The target is a GPW/gp25 family protein from Enterobacteriaceae: MNGTNIRTGRRLAGVSHLRQSVEDILTTPVGTRVLRRDYGSQLPALVDNPQDEQTRMNILRETAGALARHEPRLLLIKVTVRYDGPGAFTLILEGKEKRTGQSLIQEVTVYGRNRQY

The starting design is a 63-residue minibinder: DDDEFEFDIRELLRMIREALRNGEFKRAKFYFEIFFVAGNDEEDLEKLMRLLEEFLREMRRRQ

Folding the sequences together gives this model.
Amino acid sequence: MNGTNIRTGRRLAGVSHLRQSVEDILTTPVGTRVLRRDYGSQLPALVDNPQDEQTRMNILRETAGALARHEPRLLLIKVTVRYDGPGAFTLILEGKEKRTGQSLIQEVTVYGRNRQY
Amino acid sequence: DDDEFEFDIRELLRMIREALRNGEFKRAKFYFEIFFVAGNDEEDLEKLMRLLEEFLREMRRRQ
């Protein structure tokens, strides 16, 4: 278990696959995938909006919507938005994989689309 | 912290009821939007409808 790749670690890595999907959906700007143009979220576009109550509401609404559209294996339970300064926000997510009930707690930091070099 | 705006799906119906009773309709509208975006089943929808009926009944009794 505590080392390199073992069978028990692979079962725990099932949630790791879900975590990667969640992060990918939330950080991928909508319209950037050629074959899946609806894939992703509008969250990168919200990074440069004012950090006010209306933007927090929009962030939370889009987070729930994007995951419901693109990750049906996830039961999303709780989302909190944290601003740590301009140019990004962090989502603190609590959820479960629907089939197994395995818990997921995850932080996802979203940067604006124009922040990429 | 106290300034963070968040949601918790386990508490969503309670949060809607409280927002409606306190006249916080912008907040109630937000929770309704989360409720419908989150992909609820028929049982959750029935619970929401009962909550709304109870609220409207209470408003009528206050008249």

The site is an exposed strand edge and the helix beside it. The binder's first strand and the following loop pair with the backbone of target Val79 and Ile77. Binder Phe5 lies against target Arg56, Met57 and Leu60, while binder Phe7 covers target Leu60, Ala64 and Val79. The binder's second helix lays Lys26, Phe30, Glu33, Ile34 and Val37 along the target helix. Every structure and binding outcome here is a prediction, with no experimental measurement behind it.

Each trial alters the parent sequence, meaning the best design so far.

## Trial 1: R27L

Is predicted binding gained or reduced with R27L? Reduced. Arg27, on the binder's second helix, only grazes target Glu53, and the variant cannot be placed reliably on the target. Leucine may be a poor neighbor for that acidic residue, but so faint a contact explains little. The parent sequence stays.

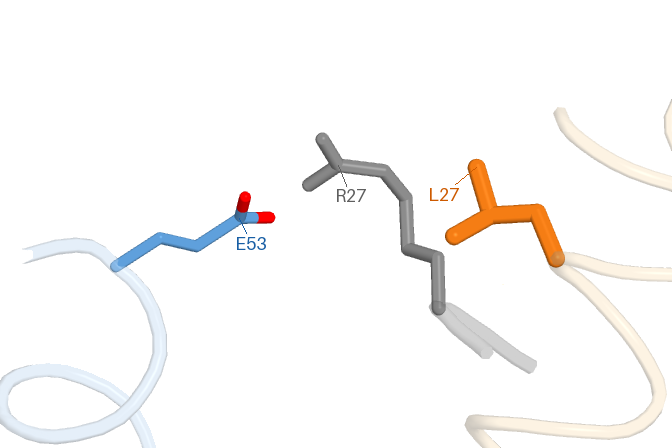
R27L is overlaid on the parent's pose near target Glu53, with the old side chain gray, the new one orange and the target residue blue. The close-ups each come from a single predicted structure, whose polar contacts are dashed; the text goes by what most predictions agree on, which may be fewer bonds.

## Trial 2: F7Q/D8V

At a best estimate, does F7Q/D8V strengthen, weaken or preserve binding? It weakens it, by this estimate. In the parent sequence, binder Phe7 covers a hydrophobic patch and binder Asp8 rests against target Lys78. The variant has no dependable pose. Polar glutamine probably suits that patch poorly, and valine removes a negative charge beside the lysine, so either could be responsible. Neither is kept.

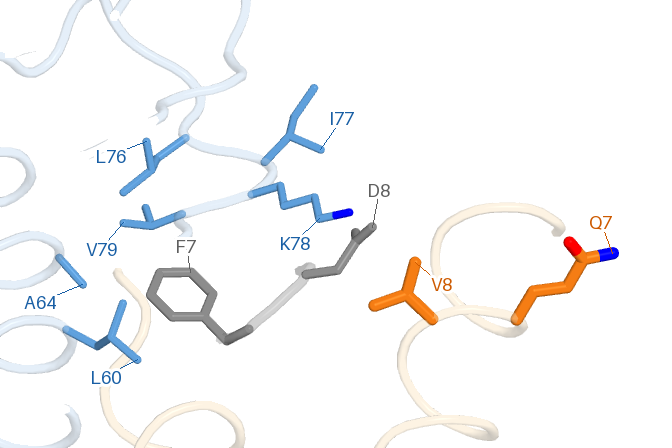
F7Q/D8V is overlaid on the parent's pose beside target Leu60, Ala64, Lys78 and Val79.

## Trial 3: F7I/D8V

Would F7I/D8V be worth keeping for binding purposes? No, predicted binding declines with it. Again the binder's placement is uncertain. Isoleucine is hydrophobic, but its smaller, branched shape may not span target Leu60, Ala64 and Val79 as a flat ring does. Because D8V is also present, the loss cannot be assigned to position 7.

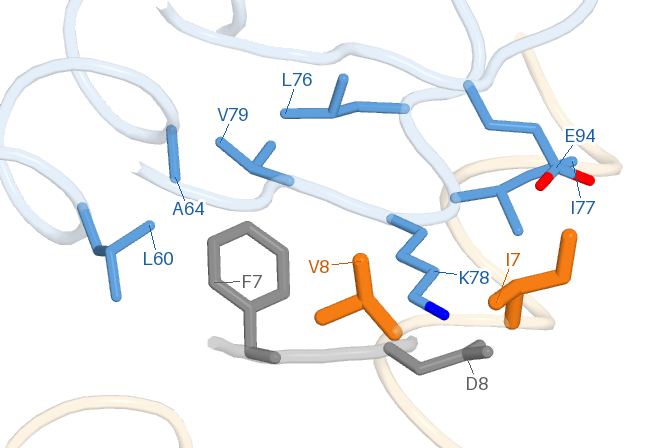
F7I/D8V is superimposed on the parent's pose near target Leu60, Ala64, Lys78 and Val79.

## Trial 4: R10A

What is the expected effect of R10A? It is expected to diminish binding. Arg10, in the loop after the binder's strand, leans on target Ile77 and forms a salt bridge with target Glu94. No trustworthy complex emerges for the variant, but alanine has neither the reach nor the charge for those roles, which plausibly explains the decline. Arg10 stays.

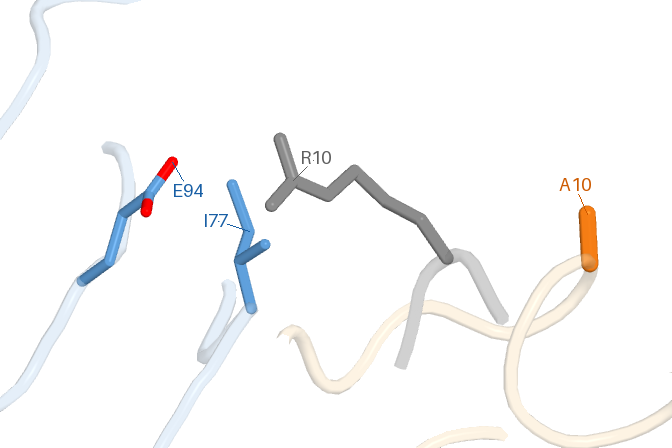
R10A is laid onto the parent's pose with target Ile77 and Glu94.

## Trial 5: E6H/R27N

Is binding gained or reduced with E6H/R27N? Neither; it is predicted to be about the same. Binder Glu6 forms a salt bridge with target Lys78 and a hydrogen bond with target Thr80, whereas histidine simply rests against both. Binder position 27 trades a faint contact with target Glu53 for one with Met57. Unless the substitutions offset each other, Glu6's polar bonds seem dispensable. The parent sequence is unchanged.

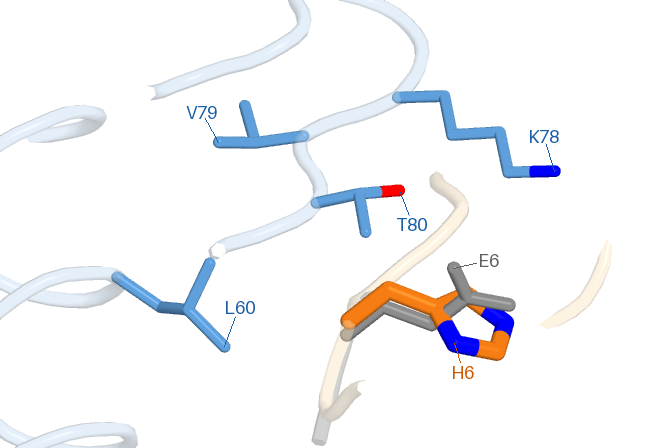
E6H is shown with target Leu60, Lys78, Val79 and Thr80.

## Trial 6: D3E/F30Y

Is D3E/F30Y estimated to strengthen, weaken or preserve binding? The estimate is weaker binding. Binder Asp3, in the opening loop, only brushes target Arg56, while binder Phe30 sits on target Met57 and Leu60. A tyrosine hydroxyl could be costly against those nonpolar side chains, although paired substitutions and an unresolved pose leave that an inference. Both are dropped.

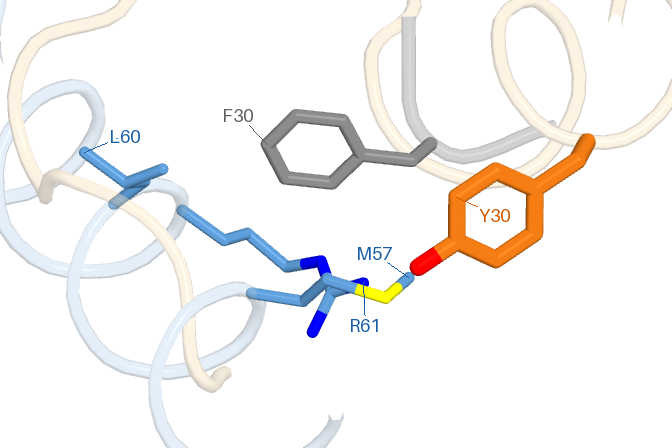
F30Y is overlaid on the parent's pose beside target Met57, Leu60 and Arg61.

## Trial 7: F5I/E6Q/I9L

If F5I/E6Q/I9L were adopted, would it be worth keeping? No, modelled binding declines. The binder gives up the ring lying on target Arg56, Met57 and Leu60, loses the charge facing target Lys78, and reshapes the side chain on target Ile77. Poorer packing is a reasonable guess, but the new contacts are uncertain and no single substitution can be blamed.

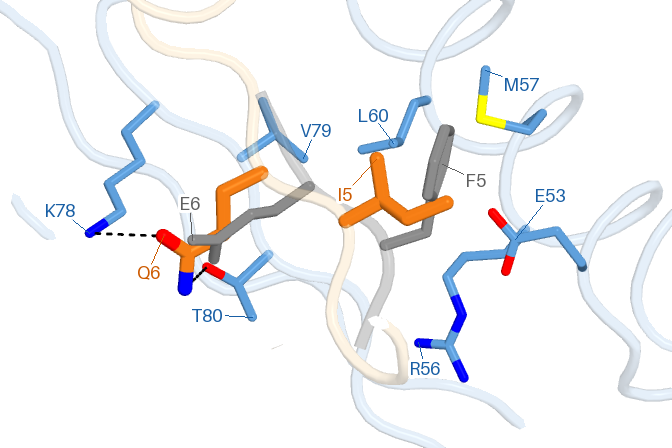
F5I/E6Q is shown with target Arg56, Met57, Leu60, Lys78 and Thr80.

## Trial 8: V37I

In short, what should V37I do to binding? It is expected to enhance it greatly. On the binder's second helix, both valine and isoleucine contact target Ala64. Alanine's tiny side chain leaves room above the target helix, which the extra carbon probably fills more snugly.

Elsewhere, binder Glu4 gains contact with target Arg82 and binder Phe30 with target Arg61, while binder Lys26 leaves target Met57. V37I enters the parent sequence.

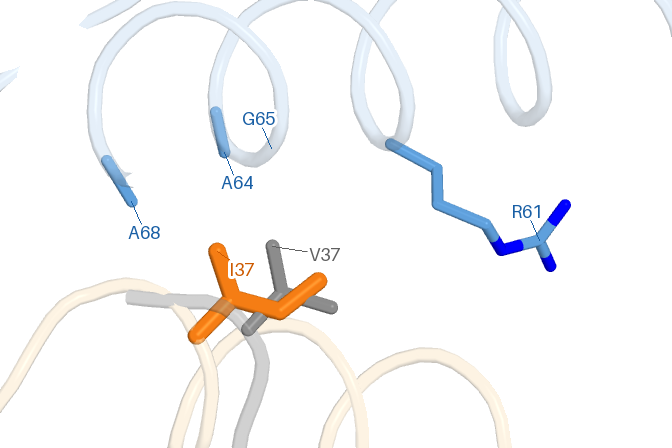
V37I is shown with target Arg61, Ala64, Gly65 and Ala68.

## Trial 9: D8N

Is predicted binding gained or reduced with D8N? Sharply reduced. Binder Asp8 lies against target Lys78, and with asparagine there the binder finds no convincing placement. The two side chains are nearly the same size, so the negative charge is probably what matters, even though no salt bridge is seen. Asp8 stays.

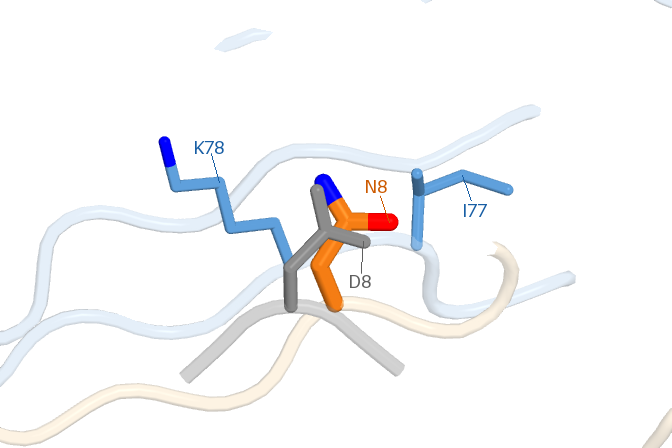
D8N is shown beside target Ile77 and Lys78.

## Trial 10: E24R

What is the best estimate for E24R: stronger, weaker or preserved binding? Roughly preserved, by this estimate. Neither residue at this binder loop position keeps a lasting contact with the target, which likely explains why reversing the charge matters so little. Binder Phe5 picks up target Tyr83, and binder Glu4 loses target Arg82. The substitution is not carried forward.

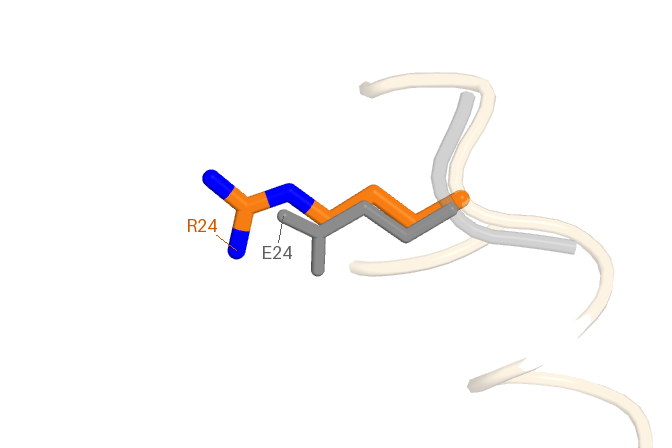
E24R is shown with no target residue close enough to draw.

## Trial 11: F5L/E6S

Would F5L/E6S be worth adopting? Yes, predicted binding improves with it. In the current parent sequence, binder Phe5 rests on target Arg56 and makes a backbone hydrogen bond with target Val81. Leucine keeps both and also reaches target Met57 and Leu60. Binder Ser6 still touches target Thr80, but the salt bridge to Lys78 is gone, as is binder Phe30's contact with target Arg61.

A better hydrophobic fit may outweigh those losses, though neither substitution is tested alone. Both join the parent sequence.

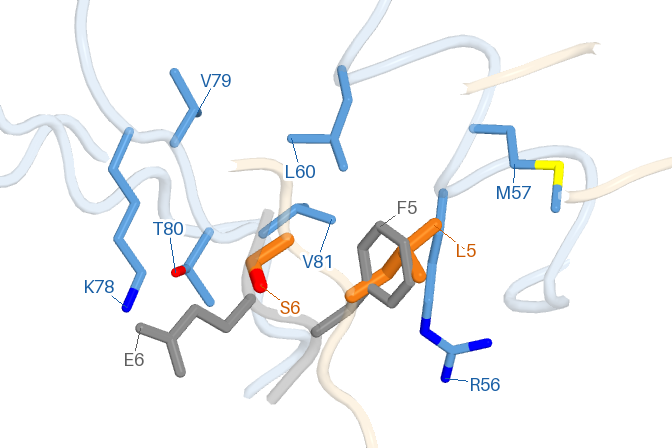
F5L/E6S is shown with target Arg56, Met57, Leu60, Lys78, Thr80 and Val81.

## Trial 12: D2P/D3N

What effect is expected from D2P/D3N? It is expected to diminish binding. Binder Asp2 has no stable contact, and proline only skims target Arg56. Binder Asn3 replaces aspartate's glancing contacts with a backbone hydrogen bond to target Tyr83. Binder Ser6, Ile9 and Phe30 also gain interactions with target Thr80, Leu76 and Arg61, respectively.

However, binder Leu5 loses target Met57, and binder Phe7 loses its packing against target Ala64 and Val79. That central packing seems worth more than the additions. The parent sequence stays.

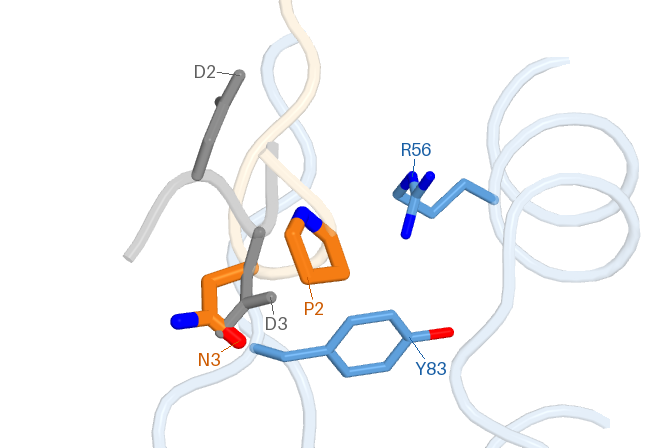
D2P/D3N is shown near target Arg56 and Tyr83.

## Trial 13: F7Y

Is computed binding gained or reduced with F7Y? Greatly reduced. Tyrosine keeps the packing against target Leu60 and Val79 and the backbone bond to Val79, but loses target Ala64. Its hydroxyl probably fits badly in this close, nonpolar space. A new hydrogen bond from binder Lys26 to target Gln54 apparently does not compensate, and Phe7 is retained.

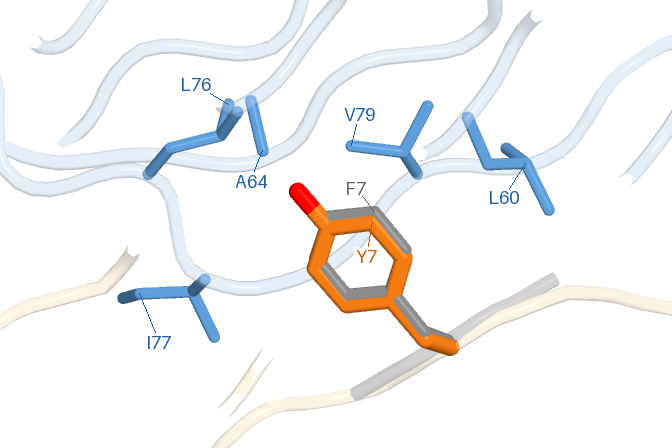
F7Y is shown among target Leu60, Ala64, Leu76, Ile77 and Val79.

## Trial 14: D3N/L13A

Does D3N/L13A strengthen, weaken or preserve binding, as best one can estimate? It is estimated to leave it about the same. Binder Asn3 hydrogen-bonds to the backbone of target Tyr83, a residue that aspartate only grazes. Position 13, on the binder's first helix, has no persistent target contact as leucine or alanine. Either the new bonding adds little or the smaller helix residue cancels a gain. The pair is not adopted.

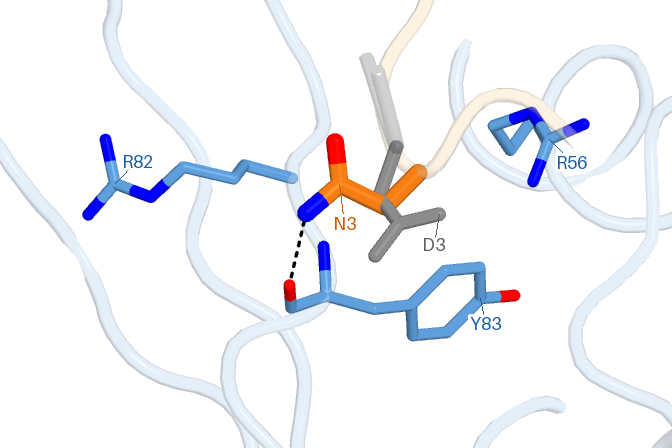
D3N is shown with target Arg56, Arg82 and Tyr83.

## Trial 15: F7M

Would F7M be worth keeping? No, predicted binding falls steeply. The variant cannot be positioned with confidence, so its contacts are unknown. Methionine is hydrophobic, but its flexible chain presumably cannot replace a rigid ring across target Leu60, Ala64 and Val79. Together with the tyrosine result, this suggests that the patch selects for both shape and nonpolar character.

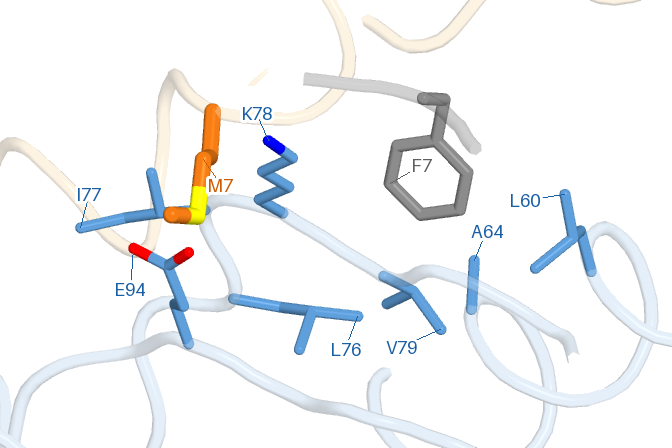
F7M is overlaid on the parent's pose among target Leu60, Ala64, Leu76, Ile77 and Val79.

## Trial 16: D3N/Y31F/A38V

What is the expected effect of D3N/Y31F/A38V? It is expected to enhance binding. In place of aspartate's light touches, binder Asn3 packs against target Tyr83 and pairs with its backbone. On the binder's second helix, position 31 has no steady contact before or after, while Val38 just reaches target Ala64, where alanine made no lasting contact.

The two more hydrophobic residues may steady that helix. D3N brought no net gain with its earlier partners, so the credit stays with the group, and all three are kept.

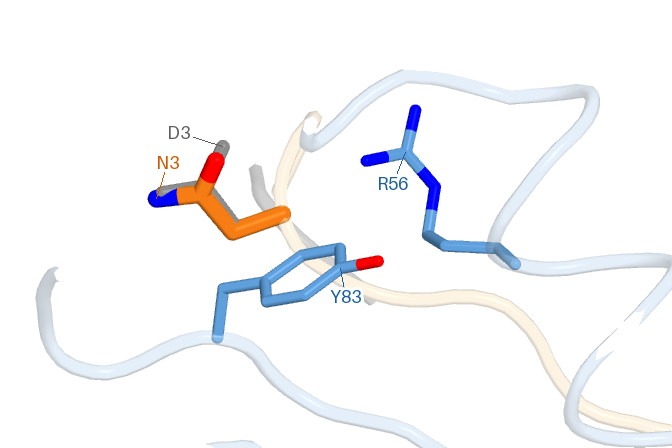
D3N is shown beside target Arg56 and Tyr83.

## What the predictions favor

The best design carries D3N/F5L/E6S/Y31F/V37I/A38V and is predicted to bind far better than the start, with a confidently modelled interface: DDNELSFDIRELLRMIREALRNGEFKRAKFFFEIFFIVGNDEEDLEKLMRLLEEFLREMRRRQ

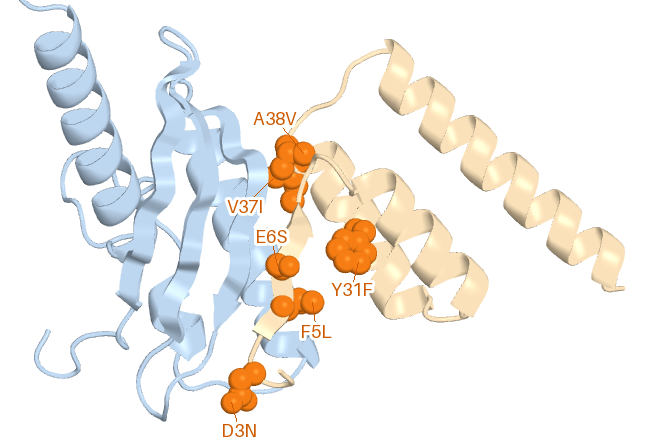
The whole complex shows the target in pale blue and the binder in pale orange, with side chains that differ from the start as orange spheres.

The predictions favor a binder that pairs its backbone with target Ile77, Val79, Val81 and Tyr83 while covering the neighboring helix with closely fitted nonpolar side chains. That means binder Phe7 over target Leu60, Ala64 and Val79, binder Leu5 and Phe30 on target Met57 and Leu60, and binder Ile37 on target Ala64, the clearest single gain.

Around this core, they favor an acidic binder residue 8 beside target Lys78 and a long side chain such as Arg10 on target Ile77, although its salt bridge to Glu94 is absent from the best design. That design pairs binder Arg27 with target Glu53 and binder Glu33 with target Arg61. Binder position 6 can be small and polar.

The predictions argue against adding a hydroxyl or removing the ring at binder position 7, neutralizing Asp8, trimming Arg10 to alanine, or putting leucine at position 27. They also suggest that extra hydrogen bonds at the edge are a poor trade for looser packing at the center.